A nanobody against a RelE/ParE family toxin

The target is a type II toxin-antitoxin system RelE/ParE family toxin from Roseateles, or possibly one domain of it: MAAPVYVVEGFRRWMRKQPLRELDLCRAVAEMTRGLVDADLGSGLVKKRIGRSGAGKRSGYRVLVARRNEGPWFFVEGYAKNQQGNVEGAELRAFQRYGLALMTMSSPELLAAVGQGKLKEVNCDEETEVSAGQANPARGAAVA

The starting binder is a 112-residue nanobody: EVQLVESGGGLVQAGGSLRLSCVASGINIRFNDLAWYRQPPGNERDWVATITPVLDTYADSVKGRFTVSRDNAKNTLYLQMNSLEPEDTATYYCWDKETGIWGQGTLVTVSS

In silico complex, binder last:
Amino acid sequence: MAAPVYVVEGFRRWMRKQPLRELDLCRAVAEMTRGLVDADLGSGLVKKRIGRSGAGKRSGYRVLVARRNEGPWFFVEGYAKNQQGNVEGAELRAFQRYGLALMTMSSPELLAAVGQGKLKEVNCDEETEVSAGQANPARGAAVA
Amino acid sequence: EVQLVESGGGLVQAGGSLRLSCVASGINIRFNDLAWYRQPPGNERDWVATITPVLDTYADSVKGRFTVSRDNAKNTLYLQMNSLEPEDTATYYCWDKETGIWGQGTLVTVSS
């Protein structure tokens, strides 16, 4: 089973102002599962470039993502094309602490955080829209 | 100079609602653990609610009636109080765990 994907409240609000879709986050997760990140910031925090188009266009959006071991993915912060996404010093340490708090939540705490609107789960397991009536060949797990 | 300034207290009838604000200066509250406490007349200060970046928690006496939130752009912590009861009468304080700083308090009086 693919690990759950969450967006934090602030990231979700930022994302609604961009031409980004949840599918773009799912693509980023698949890439990061294969080790494709733009920077490893330590403590489970990574920087990743994402875009609204996969068809040869380069993305200018950058996101901070927290994950530890085989746990859930947490999208924490986003930066638009014209923003600098450099995180260092005290700000980096604050994001690392925030990421750690997210990554150490128990299952009941995750459920509570979703109920409180602090997190929203992103569904990355949706079937393609090729046909709703056809069985999908065994492709339920994220491909590394 | 770190400061927390509460506002929004006042007189309200039982069953009513109020929204308290706590404006912070000298610190950025985005990643802080913050809390609301209250001191009923003649009593000690009691914990009401805590907000962290990942989860909110509440005293049993206020669960379902009170909601804590924050607005990072305004550097402000809120306490939405619904279905108020006379027992909610108190001076309400905000508190920042990182600095240990208290606000000056805002008085809430709930009449029957």
């Amino acid at each position: 089973m693919a690990a759950p994907v969450y967006v934090v409240e602030g990231f979700r609000r930022w994302m609604r102002k961009q031409p980004l879709r949840e599918l773009d986050l799912c693509r980023a997760v698949a890439e990061m599962t294969r080790g494709l990140v733009d920077a490893d910031l330590g403590s489970g925090l990574v920087k990743k470039r994402i875009g609204r188009s996969g068809a040869g266009k380069r993305s200018g959006y950058r996101v901070l993502v927290a994950r530890r071991n085989e746990g859930p993915w947490f999208f924490v912060e986003g930066y638009a094309k014209n923003q600098q996404g450099n995180v260092e010093g005290a700000e980096l340490r604050a994001f690392q602490r925030y990421g750690l708090a997210l990554m150490t939540m128990s299952s009941p705490e995750l459920l509570a955080a979703v109920g409180q609107g602090k997190l929203k789960e992103v569904n990355c397991d949706e079937e393609t829209e090729v046909s709703a009536g056809q069985a999908n060949p065994a492709r339920g797990a994220a491909v590394a | 100079e770190v400061q927390l300034v509460e506002s929004g207290g006042g007189l309200v009838q039982a069953g009513g609602s109020l929204r308290l604000s706590c404006v912070a200066s000298g610190i950025n509250i985005r990643f802080n653990d913050l809390a609301w406490y209250r001191q009923p007349p003649g009593n000690e200060r009691d914990w009401v609610a805590t907000i962290t970046p990942v989860l909110d928690t509440y005293a049993d006496s206020v669960k379902g009636r009170f909601t804590v939130s924050r607005d990072n752009a305004k550097n402000t912590l809120y306490l939405q109080m619904n279905s108020l009861e006379p027992e909610d009468t108190a001076t309400y304080y905000c508190w920042d765990k990182e600095t240990g700083i208290w606000g000056q308090g805002t008085l809430v009086t709930v009449s029957s």

The site is largely helical, taking in target residues from Ala94 to Gln116, along with Glu77 on a strand and Lys118 in a loop. The binder initially meets it with CDR1 and CDR2. Numbering is sequential along each chain and follows no antibody scheme. All structures and binding changes here are computed predictions, not observations. Each candidate is one binder mutation of the baseline, the best design so far.

1. Phe31Leu replaces a CDR1 ring that packs against the target's Ala94, Phe95 and Tyr98. With this mutation, the binder is predicted to bind better. Leucine keeps those contacts and adds a backbone hydrogen bond to target Arg97, perhaps because a smaller, flexible hydrophobe lets the loop settle against the helix. The mutation enters the baseline.

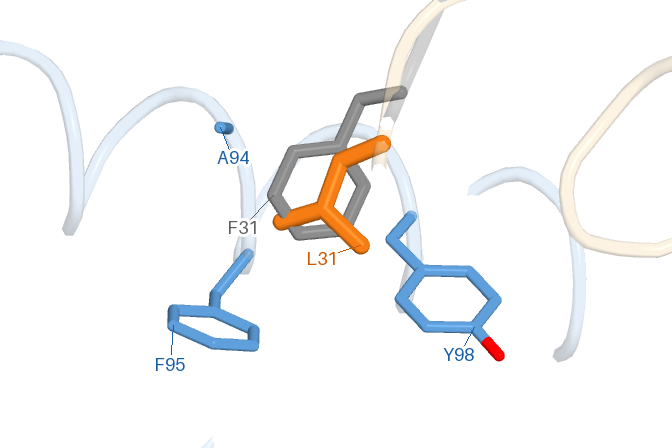
Phe31Leu beside target Ala94, Phe95 and Tyr98, with the old side chain gray, the new one orange and target residues blue. Throughout, dashed lines are the polar contacts of just the one model drawn; only those that persist from model to model count as bonds in the text.

2. Pro53Arg changes a CDR2 residue resting on target Tyr98. The baseline is expected to remain the better binder. Arginine still meets Tyr98, and gains a salt bridge to target Glu77 and a hydrogen bond to the backbone of Val76. These may not repay the cost of confining a long, charged side chain.

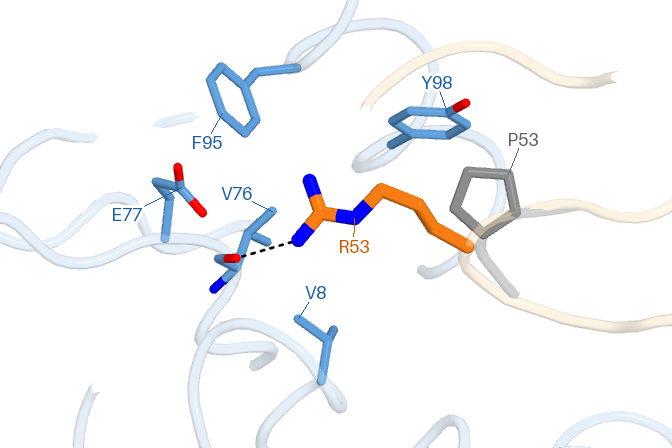
Pro53Arg with target Val8, Val76, Glu77, Phe95 and Tyr98.

3. Ile51Asp alters a CDR2 residue that only grazes target Lys118. The mutation makes predicted binding stronger. Aspartate forms a salt bridge with the lysine, and the binder's Glu98 comes to rest against target Arg97. A complementary charge probably serves this spot better than an underused hydrophobe. Asp51 is carried forward.

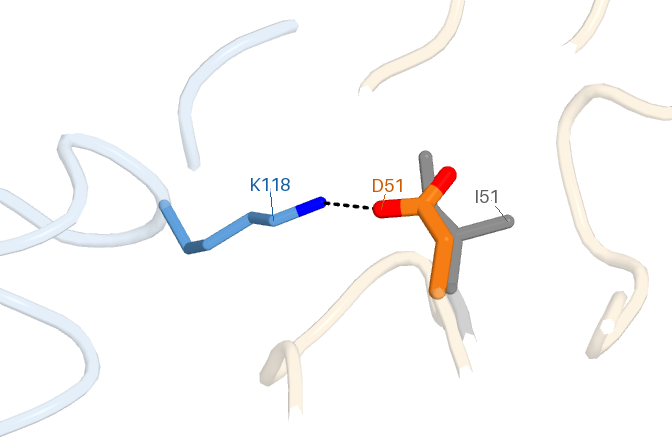
Ile51Asp with target Lys118.

4. Leu31Pro revisits the contact with the target's Ala94, Phe95 and Tyr98. This variant may well bind far less tightly than the baseline, by prediction. Proline no longer reaches Tyr98, and binder Glu98 leaves target Arg97. Its short ring probably covers too little of the patch while constraining the loop.

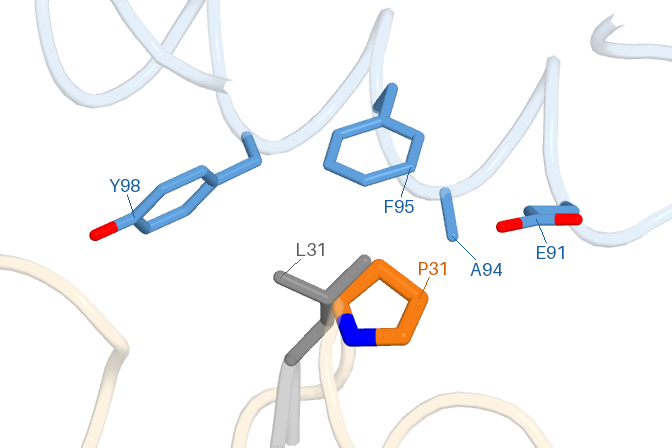
Leu31Pro with target Glu91, Ala94, Phe95 and Tyr98.

5. Leu55His changes the CDR2 residue lying across the target's Met105, Glu109, Ala112 and Ala113. The computed verdict is strongly destabilizing for binding. Histidine merely brushes target Lys118. The binder also loses the Asp51 salt bridge and Thr52 backbone hydrogen bond to Lys118, and the Asp56 backbone hydrogen bond to Gln116. A polar ring seems to unseat the loop.

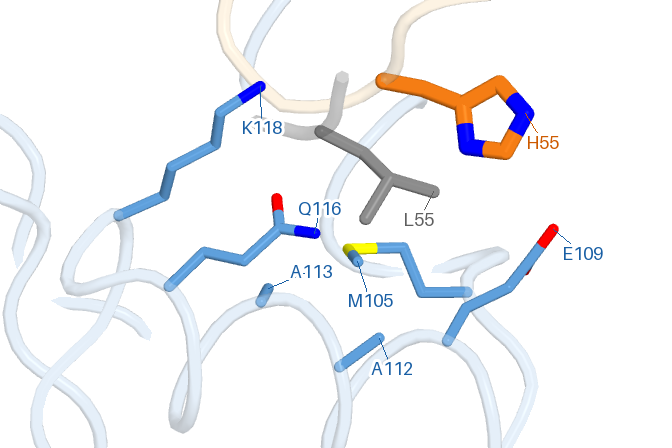
Leu55His with target Met105, Glu109, Ala112, Ala113, Gln116 and Lys118.

6. Leu55Val shortens the same side chain, which spans target Met105, Glu109 and the two alanines. If it is made, the binder is expected to bind far worse. Valine retains only Ala112 and Ala113, suggesting that hydrophobic character is insufficient without reach.

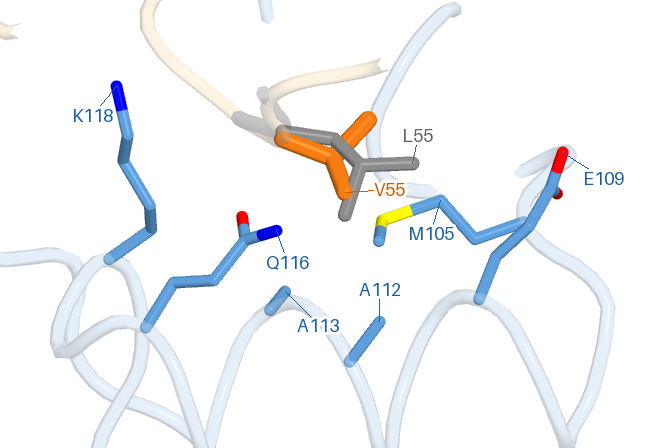
Leu55Val with target Met105, Glu109, Ala112, Ala113, Gln116 and Lys118.

7. Leu55Gln puts an amide where leucine covers that same target surface. The baseline is predicted to be much the better binder. Glutamine makes only glancing contact with target Glu109, Gln116 and Lys118, and binder Glu98 parts from target Arg97. Length evidently does not suffice either, probably because an amide is poorly satisfied among methionine and alanine side chains.

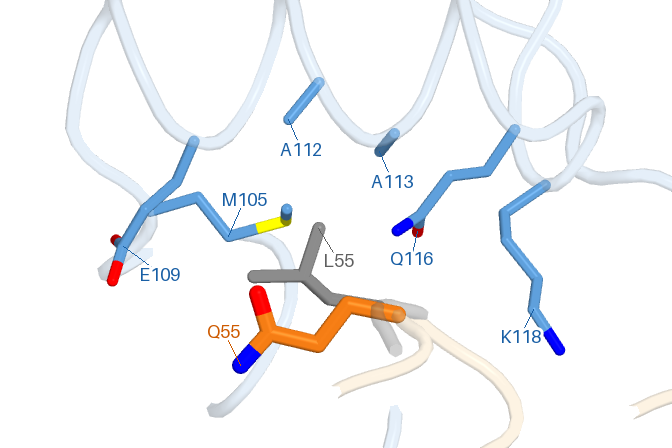
Leu55Gln with target Met105, Glu109, Ala112, Ala113, Gln116 and Lys118.

8. Pro53Phe exchanges the proline on target Tyr98 for an aromatic ring. Predicted binding is about the same. Phenylalanine packs against target Val8, Phe95 and Tyr98. Binder Leu31 and Asp33 gain hydrogen bonds to that tyrosine and Thr52 leans on it, while binder Glu98 loses target Arg97. Uncharged bulk appears tolerable, but the added contacts bring no clear advantage, and proline stays.

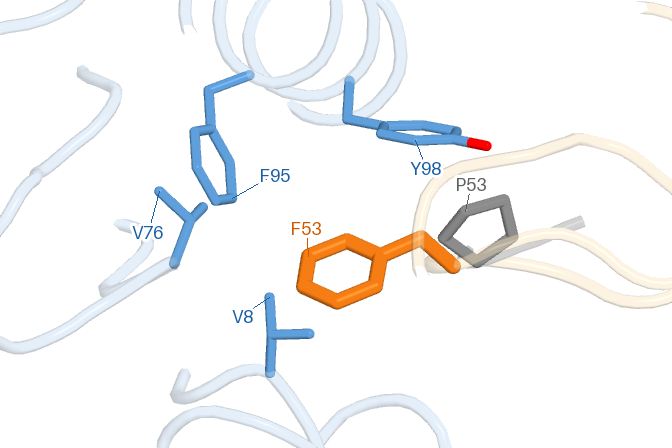
Pro53Phe with target Val8, Val76, Phe95 and Tyr98.

9. Val54Phe enlarges a CDR2 residue that touches the target's Tyr98, Leu102 and Met105. By prediction, the variant may well bind far less tightly than the baseline. The ring keeps these contacts and adds Ala101, but binder Leu55 loses target Met105. Bulk here probably crowds the neighboring leucine out of place.

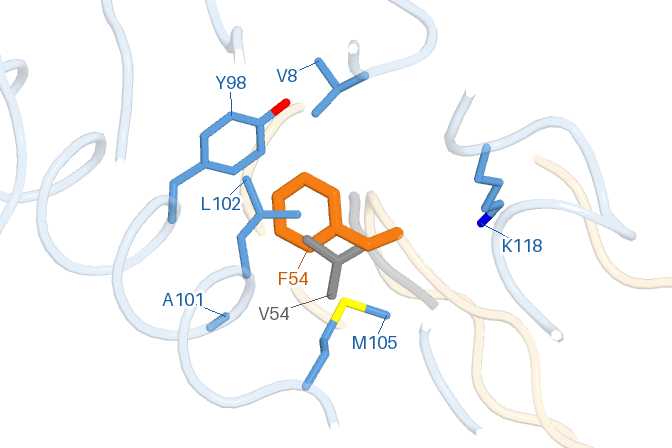
Val54Phe with target Val8, Tyr98, Ala101, Leu102, Met105 and Lys118.

10. Arg30Glu reverses the charge of a CDR1 residue paired with target Glu77. The change is computed to be strongly destabilizing for binding. No reliable bound arrangement emerges, so new contacts cannot be assigned. Trading a salt bridge for repulsion between carboxylates is the likely cause.

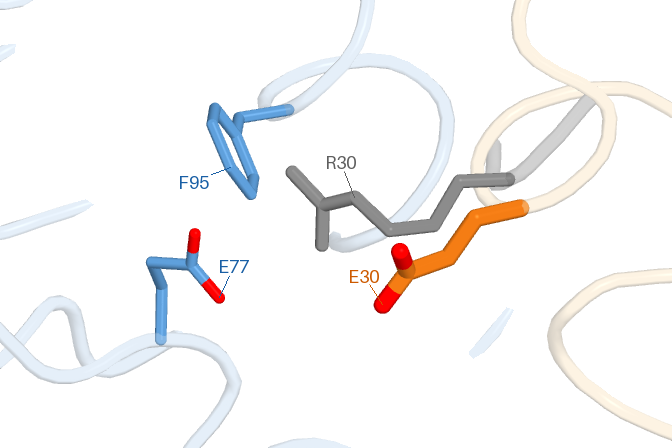
Arg30Glu, laid onto the earlier design's pose, with target Glu77 and Phe95.

11. Val54Glu introduces a charge where valine meets target Tyr98, Leu102 and Met105. If it is made, the binder is predicted to bind worse. The binder docks differently, with glutamate packing against and hydrogen bonding to Tyr98 but leaving Leu102 and Met105. The nonpolar recess probably cannot house a larger, charged group.

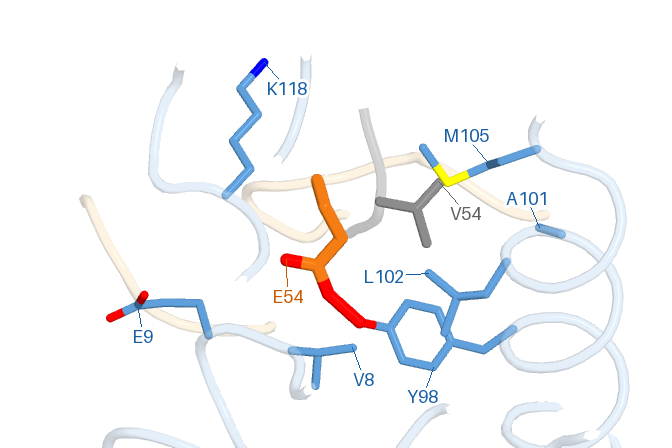
Val54Glu with target Val8, Glu9, Tyr98, Ala101, Leu102, Met105 and Lys118.

12. Val54Ala trims the side chain facing target Tyr98, Leu102 and Met105 to a methyl group. The baseline is expected to be outperformed. Alanine touches only Leu102, so added contact does not explain the gain; relief of crowding may. Ala54 joins the baseline.

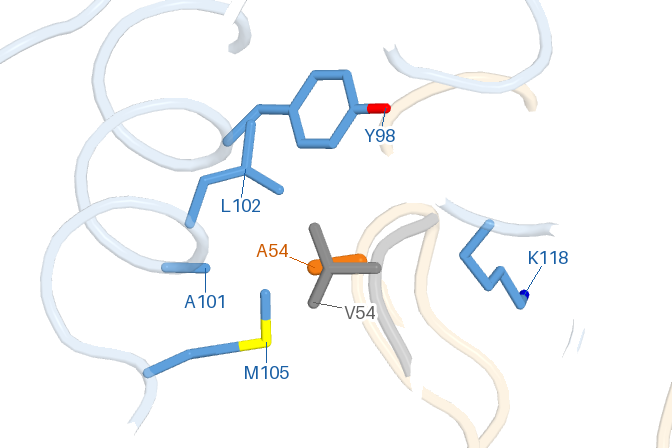
Val54Ala with target Tyr98, Ala101, Leu102, Met105 and Lys118.

13. Thr52Ile replaces a CDR2 residue whose backbone hydrogen bonds to target Lys118. It makes predicted binding much weaker. The complex cannot be modelled with confidence, which leaves the cause uncertain. Isoleucine keeps threonine's branching, so its extra bulk or missing hydroxyl may disturb the loop.

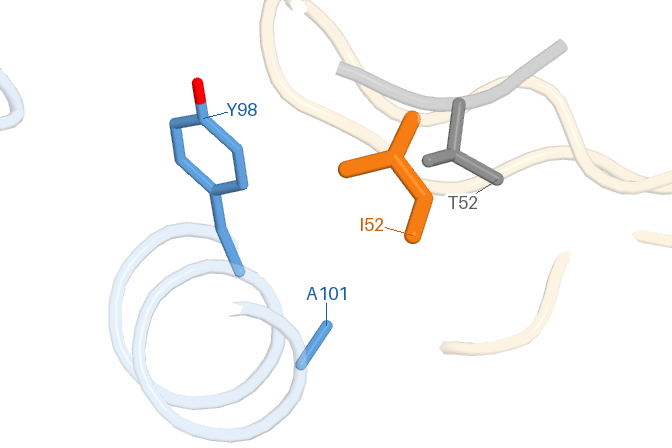
Thr52Ile with target Tyr98 and Ala101.

14. Asp56Phe changes a CDR2 residue that forms a salt bridge with target Lys118 and meets Gln116 through packing and a backbone hydrogen bond. The variant may well bind less tightly than the baseline, as modelled. Phenylalanine preserves the Gln116 contacts and packs against Lys118, but the salt bridge is gone and binder Arg70 now lies near the lysine. Packing seems a poor substitute for charge compensation.

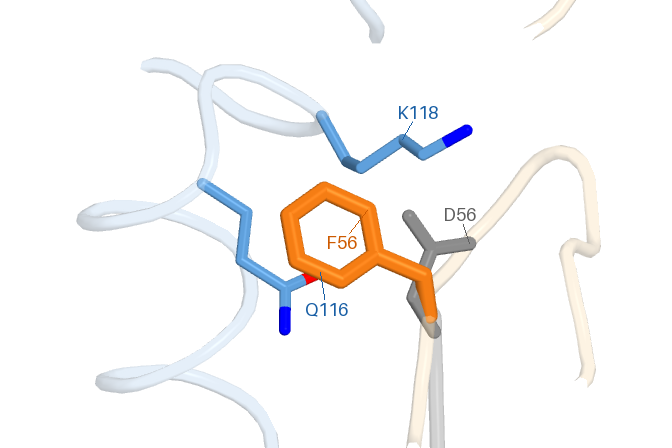
Asp56Phe with target Gln116 and Lys118.

15. Glu98Trp alters the binder's CDR3 glutamate, which in the current baseline forms a salt bridge with target Arg97. The predicted verdict is roughly neutral for binding. Tryptophan packs against the arginine instead, so either the two interactions are comparable or the position contributes little. Glutamate is retained.

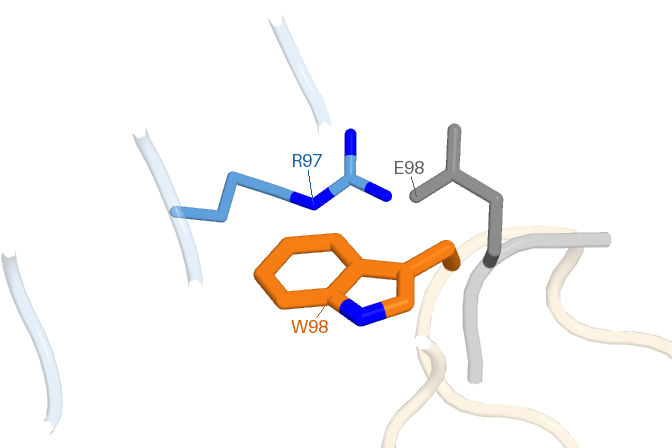
Binder Glu98Trp with target Arg97.

16. Ala54Leu enlarges the methyl group that touches target Leu102. With this mutation, the binder is expected to bind far worse. Leucine contacts target Tyr98, Ala101, Leu102 and Met105, while binder Leu55 loses Met105, just as with phenylalanine at position 54. The repetition suggests that the two neighbors compete for space.

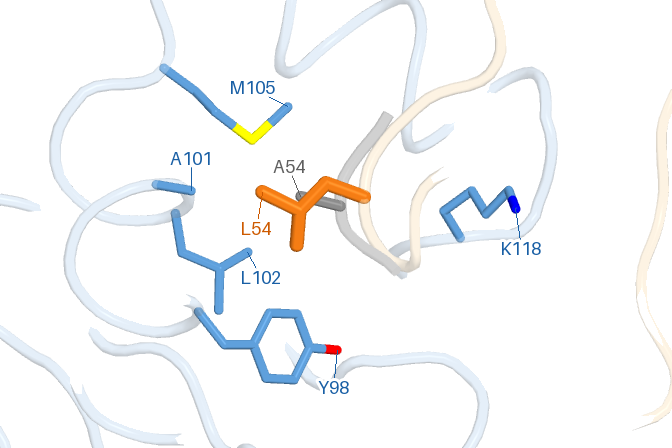
Ala54Leu with target Tyr98, Ala101, Leu102, Met105 and Lys118.

17. Glu98Asp shortens the binder's acidic partner for target Arg97. The baseline is predicted to be about matched. Aspartate keeps the salt bridge, consistent with a position that is permissive about side-chain length. The baseline is unchanged.

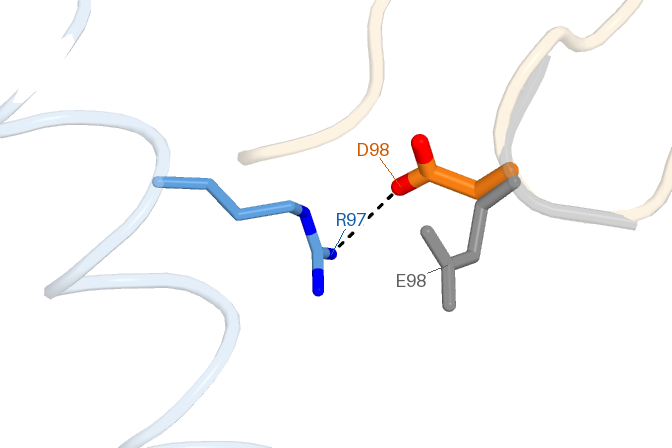
Binder Glu98Asp with target Arg97.

The best design overall is candidate 12, combining Phe31Leu, Ile51Asp and Val54Ala. Its interface is modelled with confidence, and it is predicted to bind far better than the starting nanobody.

Its sequence is: EVQLVESGGGLVQAGGSLRLSCVASGINIRLNDLAWYRQPPGNERDWVATDTPALDTYADSVKGRFTVSRDNAKNTLYLQMNSLEPEDTATYYCWDKETGIWGQGTLVTVSS

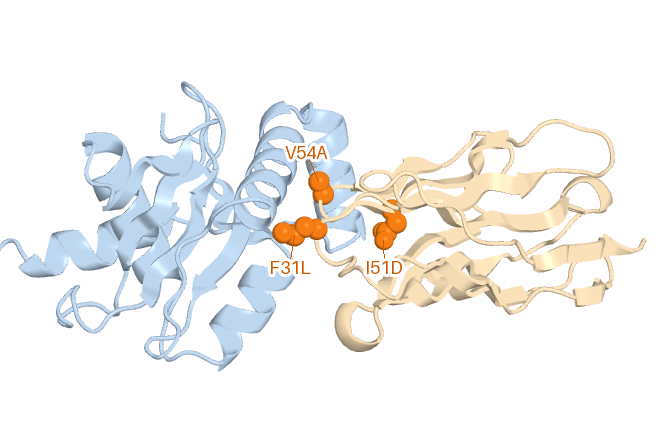
The final complex, with the target pale blue, the binder pale orange and side chains that differ from the start as orange spheres.

For this target, the predictions favor closely fitted hydrophobic contacts supported by complementary charges. Binder Leu31 suits the target's Ala94, Phe95 and Tyr98 better than phenylalanine or proline. Binder Leu55 supplies both the reach and the nonpolar surface to span target Met105 to Ala113, and shorter or polar replacements are best avoided. Beside it, position 54 favors a small alanine against target Leu102, with bulk and negative charge both penalized.

Among the polar contacts, the predictions favor binder Arg30 opposite target Glu77, and aspartates at binder positions 51 and 56 around target Lys118, with Thr52 preserved. Binder position 53 accepts proline or phenylalanine against target Tyr98 but disfavors arginine, and binder position 98 accepts either acid or tryptophan against target Arg97. Extra contacts alone do not improve predicted binding, least of all when they displace Leu55.